# Substitutions in a minibinder for a Crp/Fnr family regulator

The starting design is an 83-residue minibinder that rests its second helix and neighbouring loops against a Crp/Fnr family transcriptional regulator from Prolixibacteraceae.

Target: MPLNKLEKCVGCKCMSAPFKKLTNEELIQINRNRVEVNFKKGEIIAKQGALAAHIIYIKSGLVKVYREHANDELILSVENQGKLLGLQALYSKNIYPYSVKAYTDTSVCLHDISTIDSFIHNNAAFSASILHHLNDESLFSYNRMACLTLKQLHGRFADLLLCFSLRLFKRKKFSVPISKKDMAAITNMSQESLSRVIKEFVSEKIIELKGKEITILDFDRVRHLSQVG

Starting design: SDDDDKKVEDEDGMTLRDQMTFWINAVFMYEHRDGMAAYDPRDFSDEDLERLRRAIREGAKRERYAPLVRRFRRALREIERLR

Backbone model:
Amino acid sequence: MPLNKLEKCVGCKCMSAPFKKLTNEELIQINRNRVEVNFKKGEIIAKQGALAAHIIYIKSGLVKVYREHANDELILSVENQGKLLGLQALYSKNIYPYSVKAYTDTSVCLHDISTIDSFIHNNAAFSASILHHLNDESLFSYNRMACLTLKQLHGRFADLLLCFSLRLFKRKKFSVPISKKDMAAITNMSQESLSRVIKEFVSEKIIELKGKEITILDFDRVRHLSQVG
Amino acid sequence: SDDDDKKVEDEDGMTLRDQMTFWINAVFMYEHRDGMAAYDPRDFSDEDLERLRRAIREGAKRERYAPLVRRFRRALREIERLR
């Protein structure tokens, strides 16, 4: 397969860092079985406990990554374009350890899990990149646990604002397609407490709120609250 | 000055000062991965990096932003190397 066709077949300017470590032949191999799927807002992309035939790459959209127990959810993270999900299934008997649900219309690439596994075994640079990715997820989990157990409510909400602005949306002004119920769950506080914290941030001119649109007016103060909160 | 910063607005209506404030915080989070939501510098899209390059170009025209511009250039080089 010619190199220019391979680049067109991948077609994704935001190809994940691990896939950049693949040889041209390996890229052809992974793309042979690649499936692109579009999900509507609210649809389940992966279900906890289901057989994982694919590793999921987010091309566009915003998703909730969560664990389920009975009727309760534990939101693990919110993710968007460029993220690989489901990698943990490789070494957990090919079962998804969490569910993934679309917060917005979402487009994904589904990559054959056995092909990814073969690359891990046969391409050291790819394997190292996967280890870095999983290490970053572990560090994220540690930081999230520390935030939820060690910070006060204002610091938790400040962390959420920084996550939205600097990591997910990459804008000072952004629309949040996440319910207050889920934001309260993400920050481990009641919806009433969340509403009070939001009102305080607005009244102190830290943020401006217009419907679902948040503008961060005072980044220095958000950063300070996140650090000391 | 605030008036000069207002002459350079991006597509979201952010003044040059707003852009500088946003990017110093994004670069800080990249350089310092504790106490906050972790992020992977490889999550920056080509569009995001072009926004950073524009902020660098406009900031480079103003002496008051020279330290930030130097920091942004260093961060941009490292982000591009990791992608």
């Amino acid at each position: 397969m010619p190199l220019n066709k391979l680049e067109k077949c991948v077609g994704c300017k935001c190809m994940s860092a691990p896939f950049k470590k693949l040889t041209n032949e390996e890229l052809i191999q992974i793309n042979r079985n690649r499936v692109e799927v579009n999900f509507k807002k609210g649809e389940i992309i992966a279900k906890q406990g289901a057989l994982a035939a694919h590793i999921i790459y987010i091309k566009s959209g915003l998703v909730k990554v969560y664990r389920e127990h009975a009727n309760d959810e534990l939101i693990l993270s919110v993710e968007n374009q460029g993220k690989l999900l489901g990698l943990q299934a490789l070494y957990s008997k090919n079962i998804y350890p969490y569910s993934v649900k679309a917060y917005t219309d979402t487009s994904v690439c589904l990559h054959d899990i056995s092909t990814i596994d073969s690359f891990i075994h046969n391409n050291a640079a790819f394997s190292a990149s996967i280890l870095h990715h999983l290490n970053d997820e572990s560090l994220f989990s540690y930081n999230r646990m520390a935030c939820l157990t060690l910070k006060q409510l204002h610091g938790r909400f400040a962390d959420l604002l920084l996550c939205f602005s600097l990591r997910l949306f990459k804008r000072k002004k952004f629309s949040v397609p996440i319910s207050k119920k889920d934001m309260a769950a993400i920050t481990n506080m009641s919806q009433e407490s969340l509403s009070r914290v939001i009102k305080e941030f607005v009244s102190e001119k830290i943020i401006e709120l217009k419907g679902k649109e948040i503008t961060i007016l005072d980044f220095d103060r958000v950063r300070h609250l996140s650090q000391v909160g | 000055s605030d008036d000069d910063d207002k002459k350079v607005e991006d597509e979201d209506g952010m003044t040059l000062r707003d852009q500088m404030t946003f990017w110093i915080n994004a670069v800080f989070m990249y350089e310092h991965r504790d106490g906050m939501a972790a992020y992977d510098p490889r999550d920056f899209s080509d569009e995001d990096l072009e926004r950073l390059r524009r902020a660098i170009r406009e900031g480079a025209k103003r002496e008051r932003y020279a330290p930030l511009v130097r920091r942004f250039r260093r961060a941009l080089r490292e982000i591009e190397r990791l992608r």

All structures and outcomes here are computed predictions, untested by experiment.

On binder helix 2, Thr21, Phe22, Asn25 and Met29 cover a hydrophobic patch formed by target Leu166 and Phe219. Beside it, binder Asp48, Asp12 and Asp18 form salt bridges with a basic target loop, at Lys170, Arg171 and Lys172 respectively. Each mutant is made from the current lead, initially this design.

## Asp12Asn/Met36Leu

Binder loop residue Asp12 pairs with target Arg171, while Met36, in another loop, grazes target Asn143 and Asp159. Applied to the current lead, Asp12Asn/Met36Leu is predicted to disfavor binding, and is dropped. The mutant cannot be placed reliably. Removing the charge may matter, but neither substitution is tested alone.

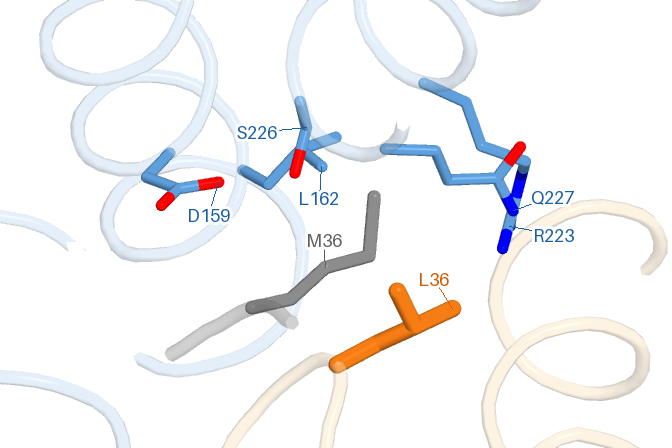
Met36Leu with target residues including Asp159 and Leu162, showing the old side chain in gray, the new in orange and the target in blue. Each close-up shows one of several predicted models, with close polar atoms joined by dashes; the description keeps to bonds found in a majority of the models.

## Asp12Tyr/Phe28Leu

Binder Asp12 bridges to target Arg171, and Phe28 on helix 2 lies against target Arg223. This mutant is predicted to bind more avidly, and becomes the current lead. Both new residues keep their partners, though the Arg171 salt bridge goes. Binder Met14, Asn25 and Asp46 gain contacts with target Arg171, Asp220 and Lys20 respectively. A tyrosine ring may suit arginine's flat guanidinium group, but either substitution could be responsible.

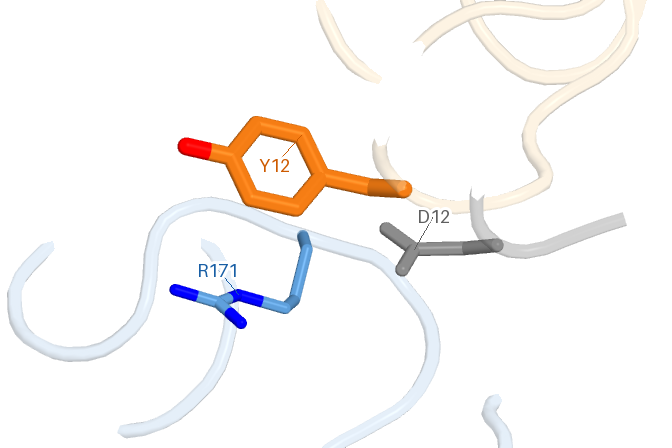
Asp12Tyr beside target Arg171.

## Asp18Val

Asp18, on binder helix 2, forms a salt bridge with target Lys172. With valine here, the binder is expected to fall far short of the current lead, so Asp18 stays. No dependable pose emerges, suggesting that the charge pair helps anchor the helix.

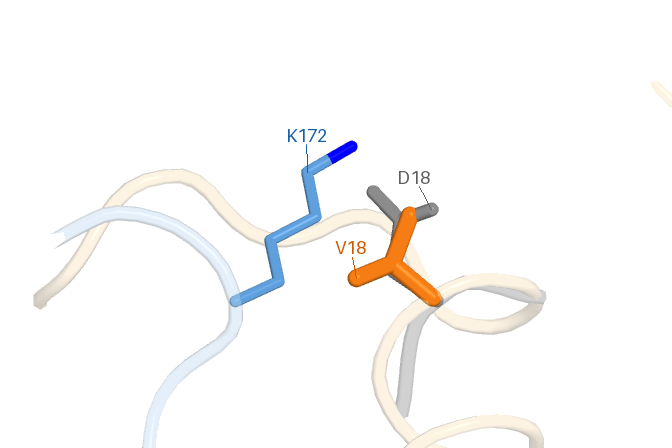
Asp18Val overlaid on the earlier pose, beside target Lys172.

## Ile24Lys

Consider Ile24Lys, at a binder helix 2 position with no lasting target contact. Predicted affinity is raised, and the substitution is kept. Lys24 reaches target Asp220, and this salt bridge apparently outweighs repulsion from nearby target Arg223.

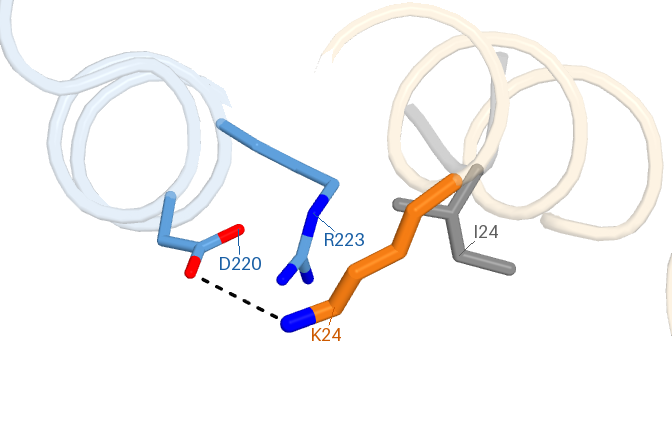
Ile24Lys with target Asp220 and Arg223.

## Tyr39Leu

Binder loop residue Tyr39 leans on target Leu166. The leucine mutant is predicted to gain affinity, and is carried forward. Leu39 touches both Leu166 and Arg167, while binder Asp43 also meets Arg167 and Met36 shifts from target Cys163 to Cys147. The smaller hydrophobic side chain may let the loop settle more snugly.

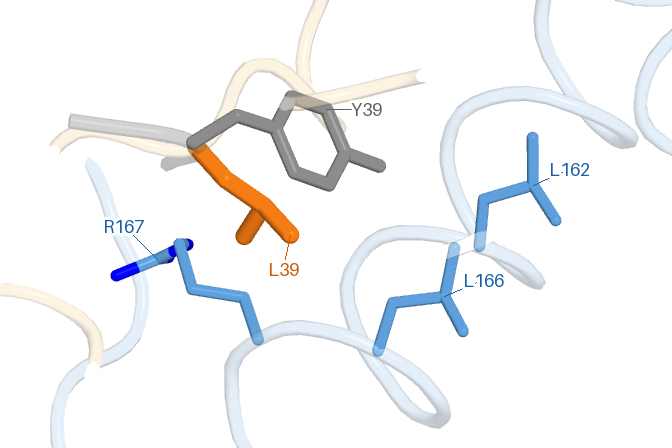
Tyr39Leu with target Leu162, Leu166 and Arg167.

## Phe22Leu

Phe22, on binder helix 2, nestles among target Leu166, Lys170, Arg171 and Phe219. For Phe22Leu, the model expects binding to fall, so the lead is unchanged. Leucine keeps these neighbours, but binder Asn25 loses its hydrogen bond to target Asp220. Leucine probably fills the site less fully than the ring.

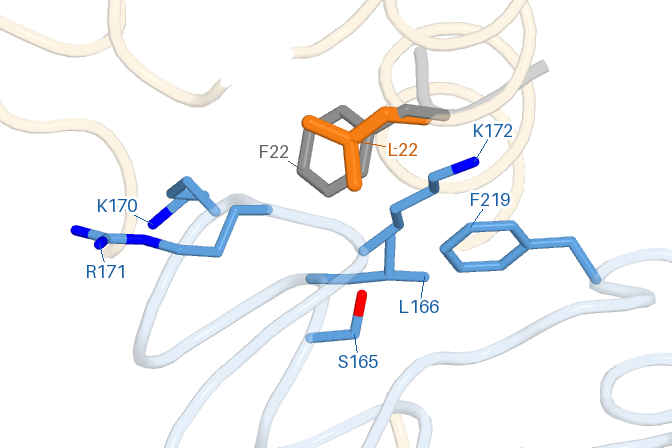
Phe22Leu among target Leu166, Lys170, Arg171 and Phe219.

## Leu28Tyr/Leu39Val

Binder Leu28 contacts target Arg223, and Leu39 contacts target Leu166 and Arg167. Together, these substitutions strongly disfavor modelled binding and are discarded. Tyr28 adds a hydrogen bond to target Gln227, but Val39 scarcely reaches Leu166, and binder Met14, Met29 and Met36 lose some packing. Valine may be too short, although tyrosine could share the blame.

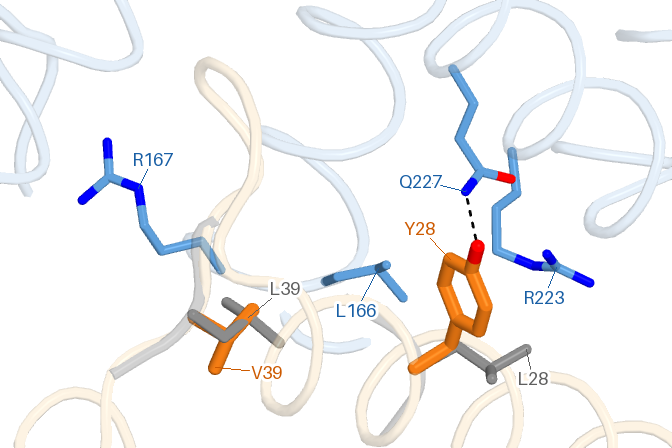
Leu28Tyr/Leu39Val with target Leu166, Arg167, Arg223 and Gln227.

## Leu28Val/Arg51Val

Binder Leu28 rests on target Arg223, while Arg51 on helix 3 hydrogen-bonds to the backbone of target Lys170. The double valine mutant is expected to bind less avidly than the current lead, and is set aside. Val28 still touches Arg223, but Val51 has no stable partner. The missing hydrogen bond is a plausible cause, though not an isolated one.

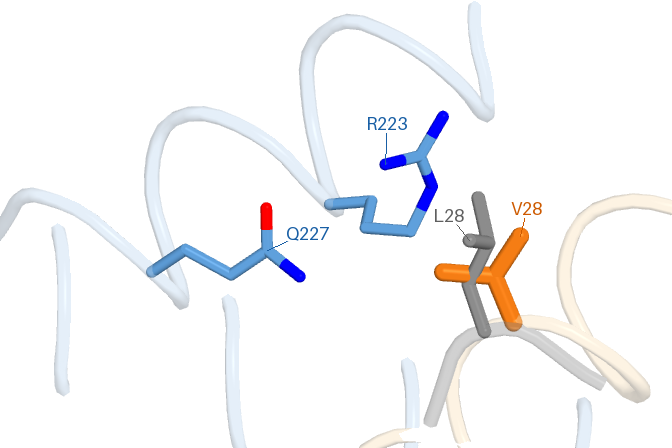
Leu28Val with target Arg223 and Gln227.

## Phe22Val/Asn25Thr

Binder Phe22 spans the hydrophobic patch and basic loop. A helical turn away, Asn25 touches target Phe219 and hydrogen-bonds to Asp220 and Arg223. With both substitutions, the binder is predicted to underperform badly, and the current lead stands. Its placement is uncertain. Both replacements are short and beta-branched, which could cost reach and helix stability.

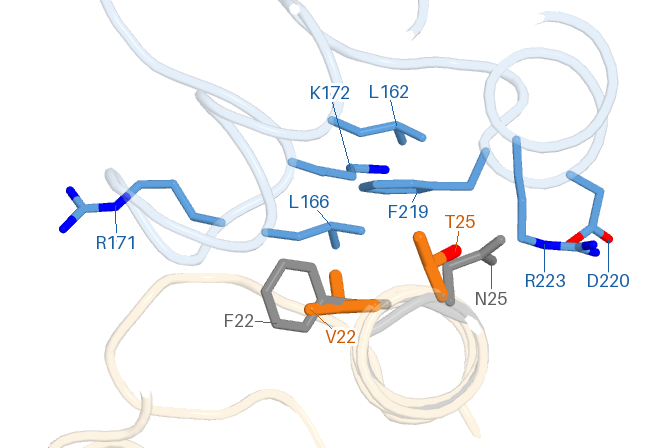
Phe22Val/Asn25Thr overlaid on the earlier pose, near target Leu166, Phe219, Asp220 and Arg223.

## Asn25His/Leu28Trp

Consider larger side chains at binder Asn25, which bonds to target Asp220 and Arg223, and Leu28, which lies against Arg223. Computed affinity is about unchanged, and the pair is not adopted. His25 preserves the hydrogen bonds and Trp28 extends to target Gln227, while binder Phe22 loses target Phe219. Gains and losses may cancel.

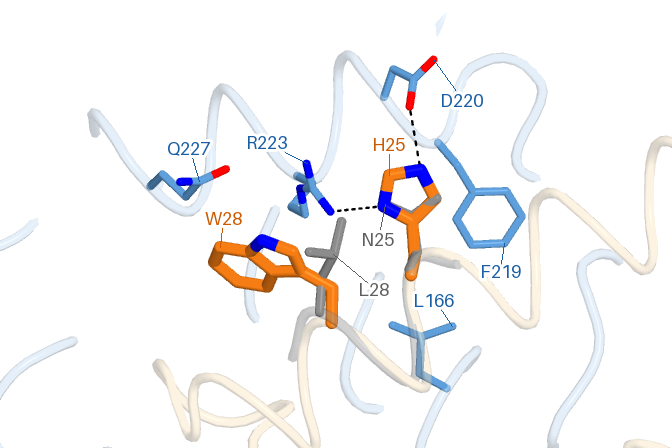
Asn25His/Leu28Trp with target Phe219, Asp220, Arg223 and Gln227.

## Phe22Met

Binder Phe22 touches target Leu166, Lys170, Arg171 and Phe219. For methionine, the model expects binding to fall sharply, so phenylalanine remains. Met22 misses Leu166, as does binder Met29, although Ala26 now reaches it. As with leucine, a nonaromatic chain seems a poor replacement for the broad, rigid ring.

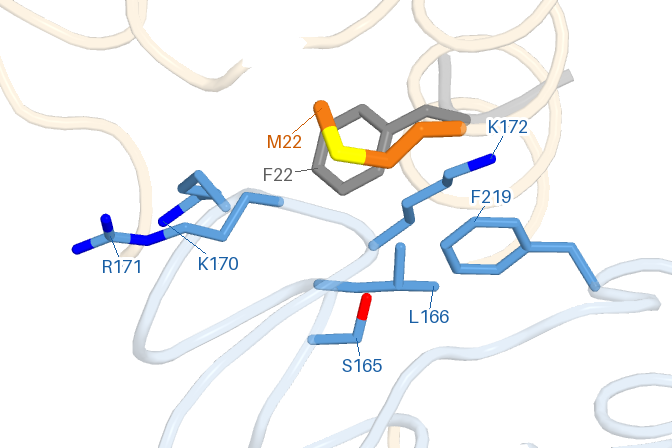
Phe22Met among target Leu166, Lys170, Arg171 and Phe219.

## Leu28Phe/Asp40Glu

Binder Leu28 contacts target Arg223, and loop residue Asp40 sits against the like-charged target Asp136. Applied to the current lead, Leu28Phe/Asp40Glu is predicted to favor binding, and both are kept. The restored Phe28 spans Arg223 and Gln227, binder Asn25 adds packing against Arg223, and Met36 gains a backbone hydrogen bond with target Asp159. Glu40 still faces Asp136. Broader packing may explain the gain, but the contributions are not separated.

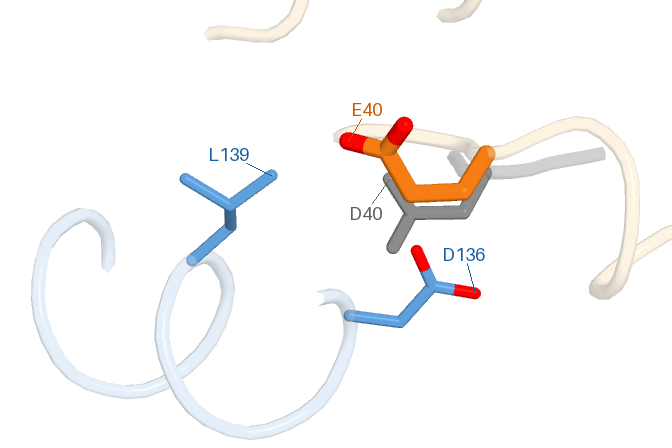
Asp40Glu with target Asp136 and Leu139.

## Glu40Thr

Binder Glu40 holds a negative charge beside target Asp136. The threonine mutant is expected to keep roughly the affinity of the current lead, which retains Glu40. Thr40 replaces the like-charge pairing with a hydrogen bond, so the contacts do not explain the lack of improvement.

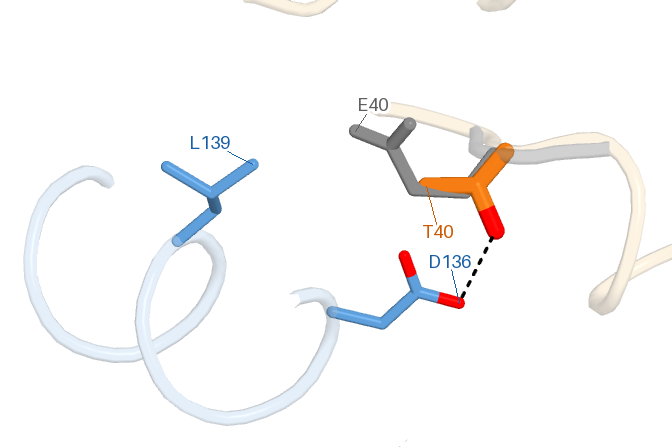
Glu40Thr with target Asp136 and Leu139.

## Tyr12Ile

Binder Tyr12 lies against target Arg171. With isoleucine, the mutant is predicted to bind far less avidly, so tyrosine stays. Ile12 still touches Arg171, but binder Met14 loses both Arg171 and Lys172. The branched side chain may disturb how the two loops meet.

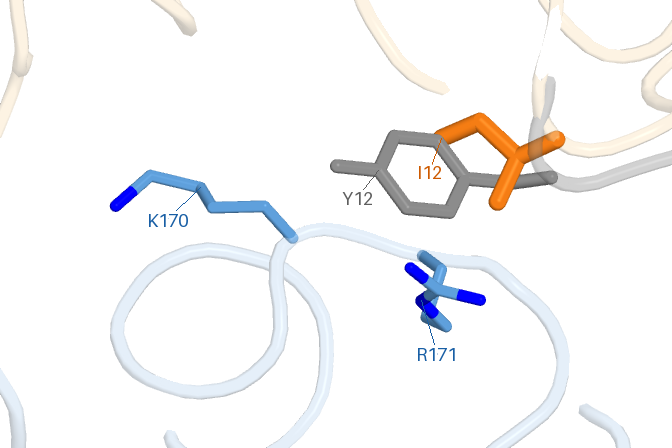
Tyr12Ile with target Lys170 and Arg171.

## Asn25Val

Binder Asn25 sits on target Phe219 and hydrogen-bonds to Asp220 and Arg223. As long as it carries valine here, the binder is predicted to trail the current lead by a wide margin, so Asn25 is retained. The model finds no convincing pose. Valine's side chain cannot form hydrogen bonds, which probably accounts for much of the loss.

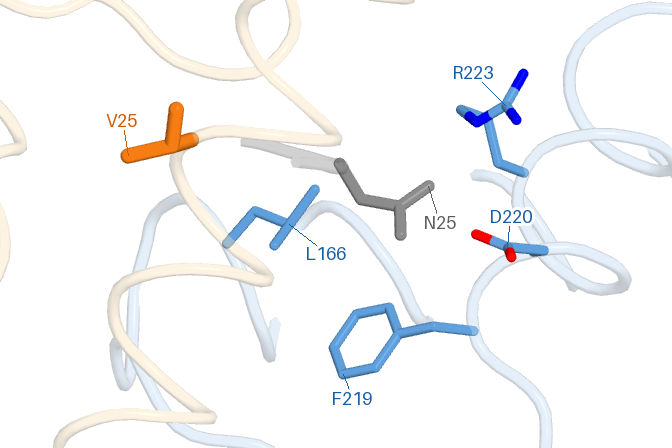
Asn25Val overlaid on the earlier pose, near target Phe219, Asp220 and Arg223.

## Asp18Glu/Asn25Phe

Consider replacing binder Asp18, paired with target Lys172, together with Asn25, bonded to target Asp220 and Arg223. Modelled affinity is greatly lowered, and neither change is kept. The binding arrangement is unresolved. Glutamate preserves the charge, so the bulky, nonpolar Phe25 is the likelier culprit, though this is unproven.

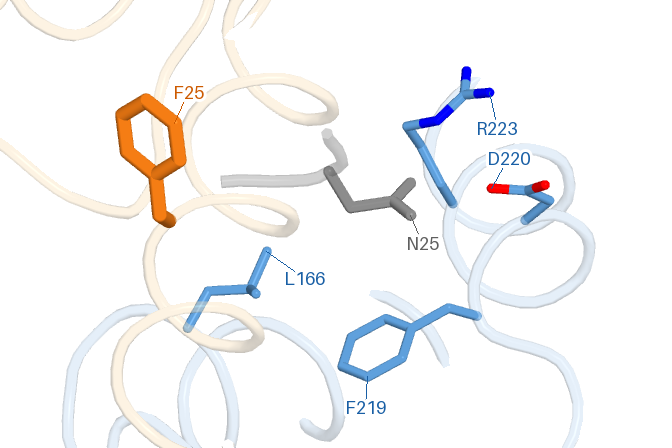
Asn25Phe overlaid on the earlier pose, near target Phe219, Asp220 and Arg223.

## Asn25Met/Asp43Glu

Binder Asn25 links target Asp220 and Arg223, while loop residue Asp43 has a backbone hydrogen bond with target Lys170. This mutant is predicted to lose much of its affinity, and is dropped. No reliable pose is found. The result fits a need for hydrogen bonding at position 25, but Glu43 may also contribute.

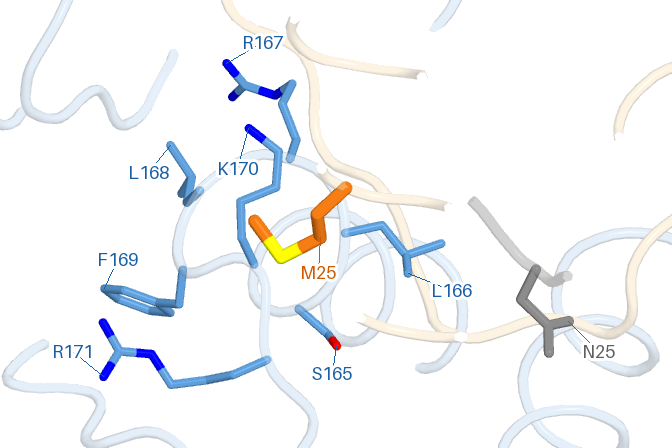
Asn25Met overlaid on the earlier pose, with target Ser165 through Arg171.

## The final design and what the target favors

The best design carries Asp12Tyr/Ile24Lys/Tyr39Leu/Asp40Glu, with position 28 back at phenylalanine. It is predicted to bind far better than the start, through a confidently modelled interface.

Final design: SDDDDKKVEDEYGMTLRDQMTFWKNAVFMYEHRDGMAALEPRDFSDEDLERLRRAIREGAKRERYAPLVRRFRRALREIERLR

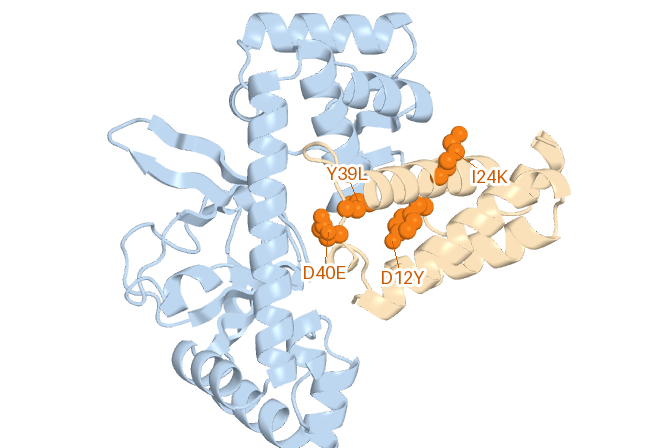
The final complex, with the target pale blue, the binder pale orange and side chains that differ from the start as orange spheres.

On binder helix 2, the predictions favor phenylalanine at 22 against target Leu166 and Phe219, and a hydrogen-bonding residue at 25, asparagine or perhaps histidine, for target Asp220 and Arg223. Complementary charges flank this core, with binder Asp18 meeting target Lys172 and binder Lys24 meeting target Asp220.

Beyond the helix, they favor tyrosine at 12 against target Arg171, leucine at 39 against Leu166 and Arg167, and probably arginine at 51 for the Lys170 backbone. Binder position 28 appears to accept several large hydrophobic residues, and 40 takes glutamate or threonine about equally. The predictions argue against aliphatic residues at 22, nonpolar residues at 25, valine at 18, isoleucine at 12 and, less certainly, shortening 39 to valine.